User: A histidine near the end of the target chain stands out at this site, with several binder residues gathered around it. The target is a YcfA family protein from Micavibrio aeruginosavorus, possibly just one domain of it, and the binder is a nanobody.

Target sequence: MPTLKHNDMVDILTHDGWKCVGQTGSHEQFKHDAKPNVVTVTNHGPKDIPCGTVRSILKTAGLDNVLKQLQHGASIKQLSKQMAKEMRAHLA

Starting nanobody: QVQLQESGGGLVQPGGSLRLSCAASGRISGVVASSWFRQAPGKEREFVATAQAFLGSTFYADSVQGRFTVSRDNAKNTVYLQMNSLKPEDTAVYYCAISVYRSRYSTYDYWGQGTQVTVSS

How do they meet?

Model: That histidine is the target's His90, contacted by the binder's Val31, Ala53 and Arg72. Numbering runs sequentially along each chain, without an antibody scheme. The binder's CDR2 loop reaches the target's Asp16 and Met83, its CDR3 spreads over Asp11, Thr14 and Cys20, and framework residues meet the target loop around Asp33. Every structure and outcome here is computed, with no laboratory measurement behind it.

User: Does the first step, Val32Ile, strengthen the binder's predicted hold on the target?

Model: Yes, it strengthens predicted binding. In CDR1, Val32 only grazes the target's Thr14, His15, Gly17 and Met87, whereas isoleucine settles against Thr14 and Met87. Its extra carbon probably closes a small gap between nonpolar surfaces. Elsewhere, the binder's Tyr101 gains packing against the target's Asp11, and its Tyr108 loses packing against Asp33. This becomes the best design so far, and the next step builds on it.

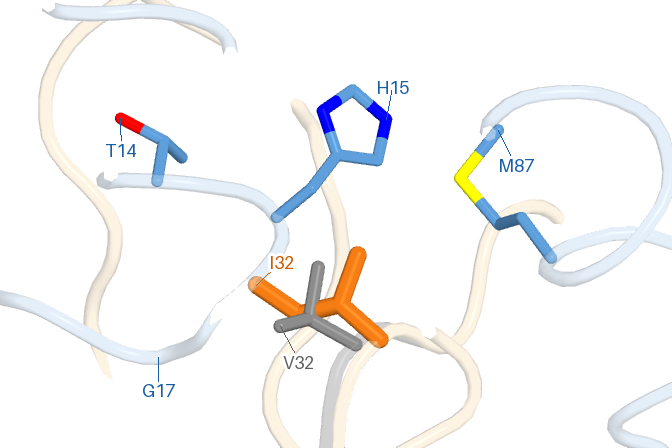
Val32Ile, with the old side chain in gray, the new one in orange and the target's Thr14, His15, Gly17 and Met87 in blue. The close-ups each come from a single predicted structure, whose polar contacts are dashed; the text counts only contacts that most of the models share.

User: Will Gly30Met/Ala53Leu/Thr107Val let the binder engage the target more strongly in the model?

Model: No, it is predicted to engage far less strongly, with no reliable placement on the target. Beforehand, Gly30 in CDR1 brushes the target's Met87, Ala53 in CDR2 rests on His90, and Thr107 in CDR3 skims Lys19. All three become more hydrophobic, but this step cannot separate their effects. The set is dropped.

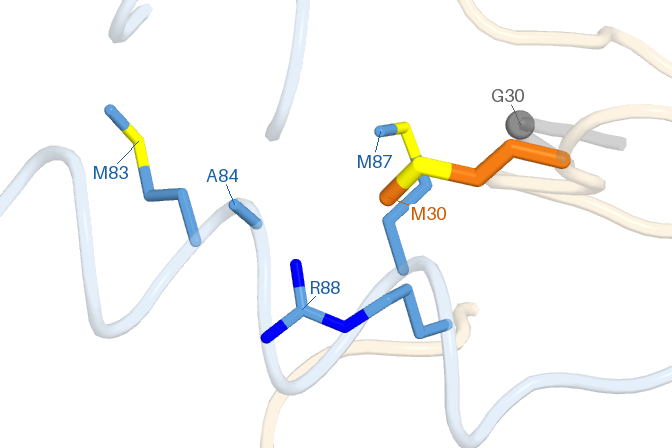
Gly30Met, overlaid on the earlier pose, near the target's Met83, Ala84, Met87 and Arg88.

User: Ala53Leu alone would impair predicted recognition of the target. True?

Model: True, predicted recognition is badly impaired, and the binding arrangement becomes uncertain. Alanine's single methyl group lies against the target's His90, so leucine may be too bulky for the space. Ala53 stays.

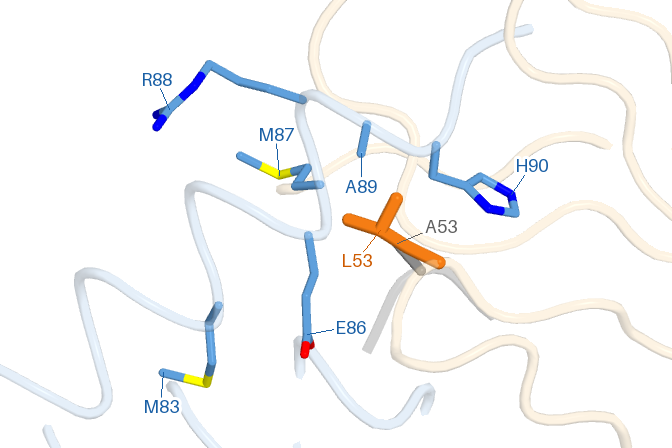
Ala53Leu, overlaid on the earlier pose, beside the target's Met83, Glu86, Met87 and His90.

User: Is Phe54Ser predicted to improve on the best design so far?

Model: No, it is a large predicted setback, leaving no dependable model of the complex. Phe54 in CDR2 lies against the target's His15, Asp16, Val66 and Met83. A small, polar serine cannot cover that partly greasy surface, which likely explains the loss. The phenylalanine is kept.

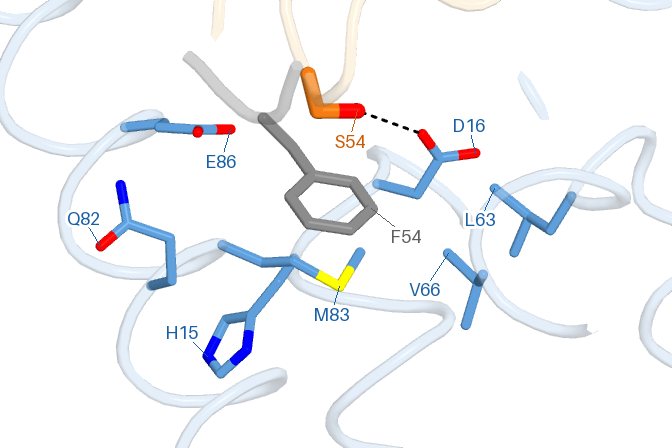
Phe54Ser with the target's His15, Asp16, Val66 and Met83.

User: Suppose Gln52His were present. Would the nanobody be a poorer predicted binder?

Model: Yes, a much poorer one in the model, which cannot dock it convincingly. Gln52 in CDR2 hydrogen bonds to the target's His32 and to both the side chain and backbone of Asp16, against which it also packs. Histidine can form hydrogen bonds too, but its rigid ring probably cannot match the geometry of glutamine's flexible amide. Gln52 remains.

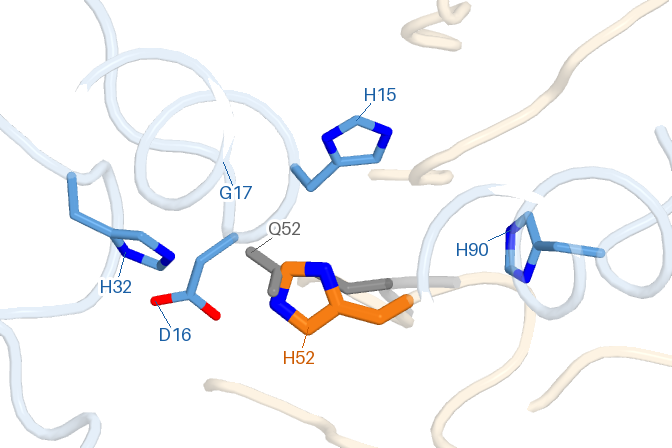
Gln52His, overlaid on the earlier pose, near the target's Asp16, Gly17 and His32.

User: Does Gly30Met by itself tend to improve or spoil predicted binding?

Model: Here it spoils predicted binding severely, and no trustworthy pose emerges. Gly30 has only a faint contact with the target's Met87, which does not explain so large a loss. Replacing glycine can restrict a loop's shape, though that is only a possibility. The replacement is not kept at this step.

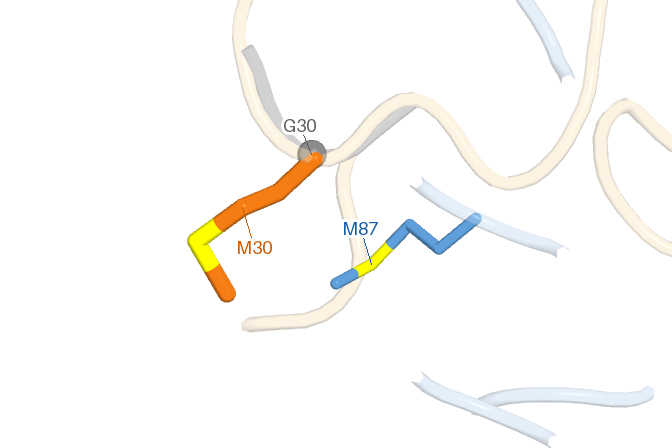
Gly30Met, overlaid on the earlier pose, beside the target's Met87.

User: Does Arg104Thr strengthen the modelled hold on the target?

Model: No, predicted binding gets far weaker, and the binder's position is unresolved. In the best design so far, Arg104 in CDR3 only skims the target's Asn7, Val10 and Thr14. Threonine gives up both length and positive charge, but such light contacts leave the size of the drop unexplained. Arginine stays.

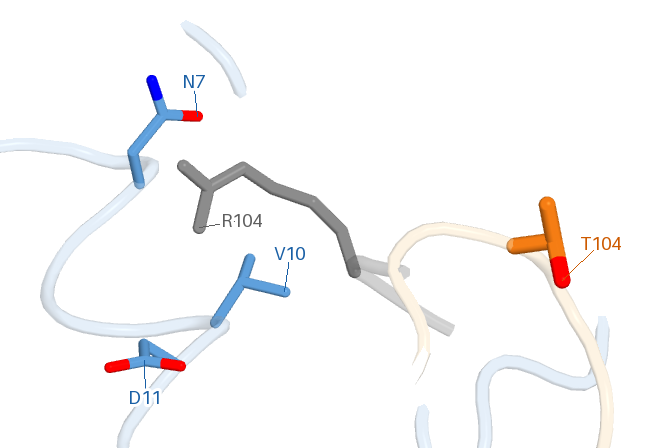
Arg104Thr, overlaid on the earlier pose, near the target's Asn7, Val10 and Asp11.

User: Will Gly30Ser/Ala53Thr/Tyr108Pro give stronger predicted engagement?

Model: No, the computed engagement is far weaker, without a credible pose. Tyr108 in CDR3 packs against the target's Lys19 and hydrogen bonds to Asp33, and proline lacks both its aromatic ring and its hydroxyl. Threonine adds a branch beside the target's His90, and serine adds a side chain near Met87. Any of these could contribute, and none is kept.

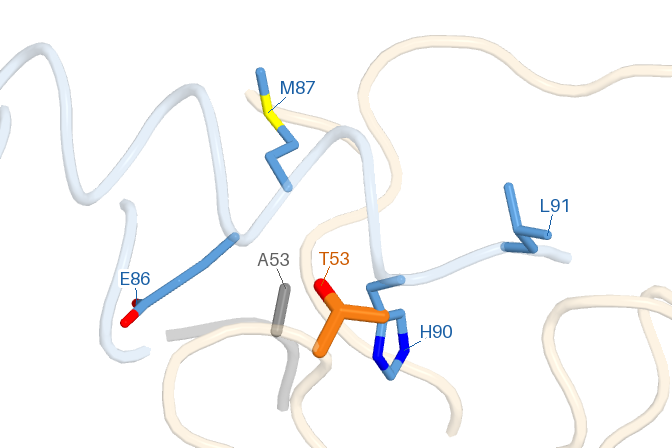
Ala53Thr, overlaid on the earlier pose, with the target's Glu86, Met87, His90 and Leu91.

User: Ile28Val/Leu55Ala/Ser106Gly would impair modelled recognition. True?

Model: True, predicted recognition suffers greatly, and no clear docking remains. Ile28 in CDR1 leans on the target's Ala92, Leu55 in CDR2 hydrogen bonds through its backbone to Glu86, and Ser106 in CDR3 bonds to the backbone of Trp18. Trimming all three might reduce packing or loosen the loops, although alanine could in principle keep the backbone bond. The cause is not isolated, and the set is discarded.

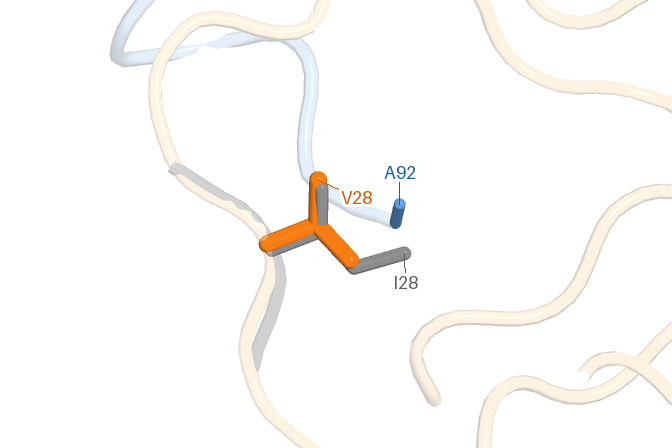
Ile28Val, overlaid on the earlier pose, beside the target's Ala92.

User: Is Ala53Thr/Phe54Arg/Tyr108Glu a predicted improvement on the best design so far?

Model: No, it is predicted to be far worse, with no settled pose. Arginine brings a charge to where Phe54 meets the target's Val66 and Met83. Glutamate puts an acid where Tyr108 bonds to the target's acidic Asp33, and threonine may crowd His90. Each is a plausible liability, but their shares are unknown, and all are left out.

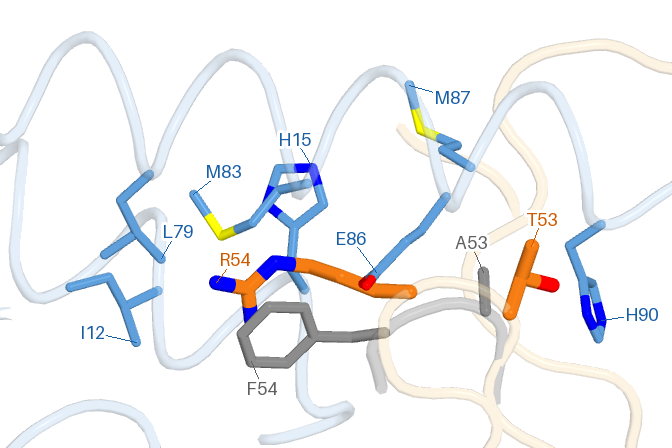
Phe54Arg and Ala53Thr, overlaid on the earlier pose, among the target's His15, Leu79, Met83, Met87 and His90.

User: Suppose Gly30Trp/Ser106Pro/Thr107Trp were present. Would the model show a poorer binder?

Model: Yes, a far poorer predicted binder, whose placement is unreliable. Two large rings arrive where Gly30 and Thr107 only brush the target's Met87 and Lys19. Proline constrains CDR3 and removes the hydroxyl at Ser106, which had bonded to the target's Trp18 backbone. Crowding or loop distortion could be responsible. None carries forward.

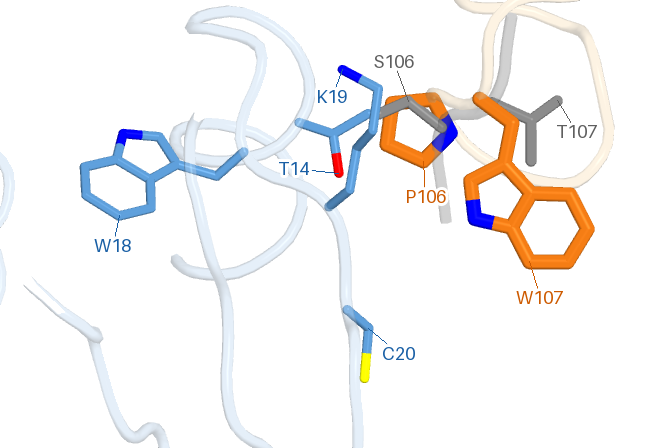
Thr107Trp and Ser106Pro, overlaid on the earlier pose, near the target's Thr14, Trp18, Lys19 and Cys20.

User: Does Phe54Asn/Tyr105Glu/Thr107Val tend to improve or spoil computed binding?

Model: It spoils computed binding badly, leaving the complex poorly defined. Two aromatic rings go at once: Phe54 by the target's Val66 and Met83, and Tyr105 in CDR3, which lies on Cys20 and Phe30 and hydrogen bonds to Glu28. A glutamate there might repel that acid. Valine's effect near the target's Lys19 cannot be separated out, and the set is dropped.

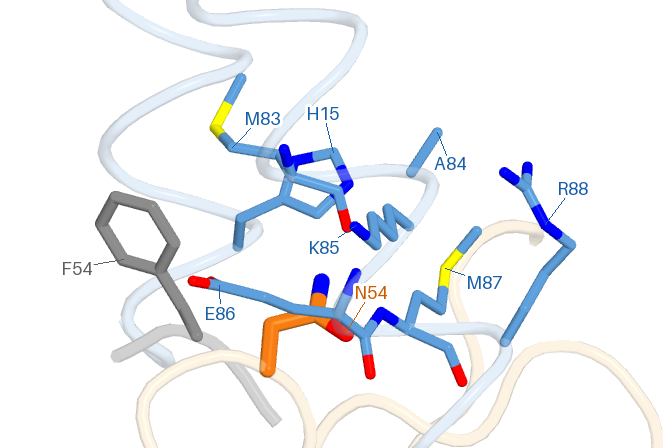
Phe54Asn, overlaid on the earlier pose, with the target's His15, Met83, Glu86 and Met87.

User: Does Val31Gln/Ser34Tyr/Arg104His strengthen predicted binding?

Model: No, predicted binding weakens sharply, and the model finds no convincing fit. In CDR1, Val31 packs against the target's His90 and Ser34 hydrogen bonds to it, so two larger side chains may disturb its surroundings. Arg104 also loses its long reach toward the target's Asn7 and Val10. No single replacement can be blamed, and none is kept.

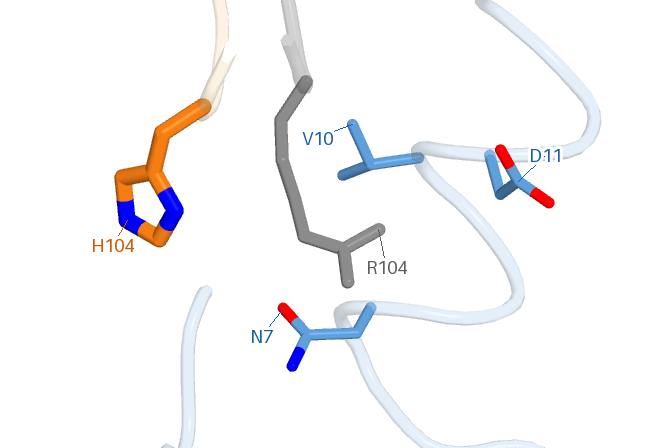
Arg104His, overlaid on the earlier pose, near the target's Asn7, Val10 and Asp11.

User: Will Val31Ala let the binder engage more strongly in the prediction?

Model: No, predicted engagement falls steeply, with no secure pose. Alanine lacks the two methyl groups that valine offers to the target's His90. That suggests this small nonpolar contact matters, or that valine helps shape CDR1. Val31 stays.

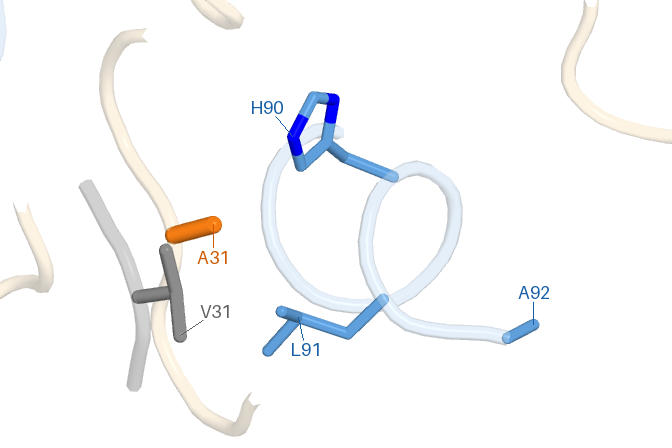
Val31Ala beside the target's His90, Leu91 and Ala92.

User: Phe54Pro/Tyr105Gly/Ser106Lys would impair predicted recognition. True?

Model: True, modelled recognition is greatly impaired, and the docking is doubtful. The rings that cover the target's Met83 and Phe30 disappear, and a long, charged lysine replaces the serine bonded to its Trp18 backbone. Lost packing and altered loop shapes are both plausible causes. The best design so far is unchanged.

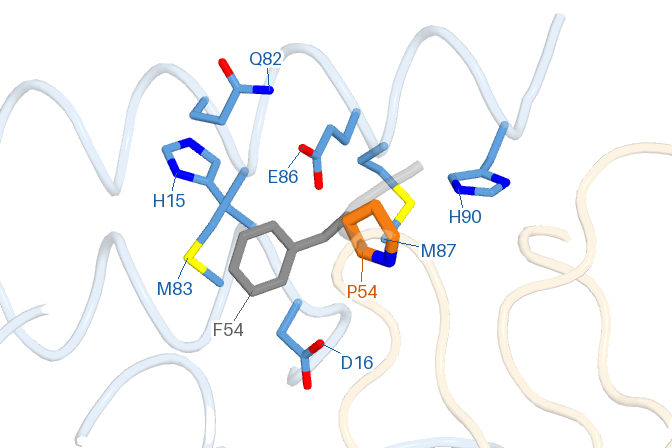
Phe54Pro with the target's His15, Asp16, Met83 and Glu86.

User: Is Gly30Met/Ser103Gly/Thr107Val predicted to improve on the best design so far?

Model: Yes, it is a predicted improvement, and all three are kept. Met30 packs against the target's Met87 and Val107 against Lys19, where the old residues made only glancing contact. Gly103 in CDR3 grazes the target's Thr14, just as serine did.

Elsewhere, the binder's Phe37 gains contact with the target's Asp33, Arg104 packs against Val10, and Tyr105 hydrogen bonds to His6. Packing is lost between the binder's Phe54, Phe59 and Tyr101 and the target's His15, His32 and Asp11, respectively.

Since Gly30Met alone does badly, its effect depends on its companions. Glycine may let CDR3 settle differently, but neither Ser103Gly nor Thr107Val is tested alone, so the credit belongs to the combination.

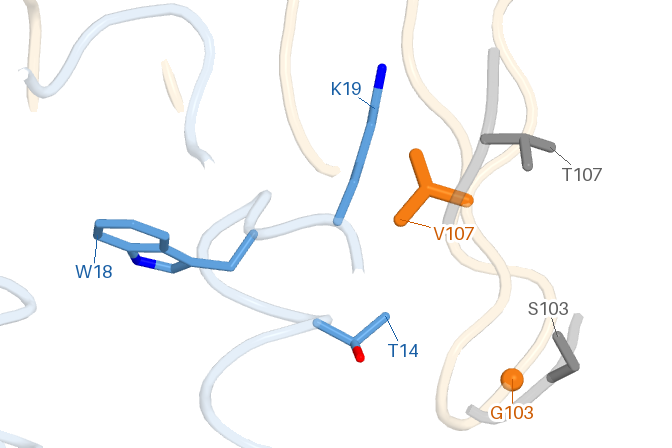
Thr107Val and Ser103Gly near the target's Thr14, Trp18 and Lys19.

User: Which design is best overall, and what does this target want?

Model: The best carries Gly30Met/Val32Ile/Ser103Gly/Thr107Val. It is predicted to bind far better than the start, though its modelled interface is only moderately confident.

Final nanobody: QVQLQESGGGLVQPGGSLRLSCAASGRISMVIASSWFRQAPGKEREFVATAQAFLGSTFYADSVQGRFTVSRDNAKNTVYLQMNSLKPEDTAVYYCAISVYRGRYSVYDYWGQGTQVTVSS

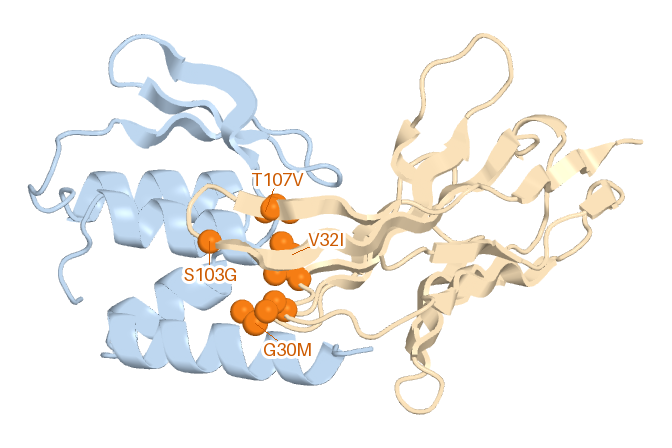
The whole final complex, with the target in pale blue, the binder in pale orange and side chains that differ from the start as orange spheres.

The predictions favor compact nonpolar side chains around the target's His90, namely the binder's Val31 and Ala53, and isoleucine at binder position 32 against the target's Met87. In CDR2 they favor the amide of Gln52, bonded to the target's Asp16 and His32, and the ring of Phe54 over Val66, Leu79 and Met83.

In CDR3 they favor the long Arg104 by the target's Asn7 and Val10. Tyr101 bonds to the target's Asp11 and Tyr105 to His6 and Glu28, each also packing broadly, though neither is tested alone. The binder's Met30, Gly103 and Val107 are supported only as a set.

The predictions argue against shrinking Val31, enlarging Ala53, swapping Gln52 for histidine, giving up the ring of Phe54, shortening Arg104, or adding Met30 without its companions.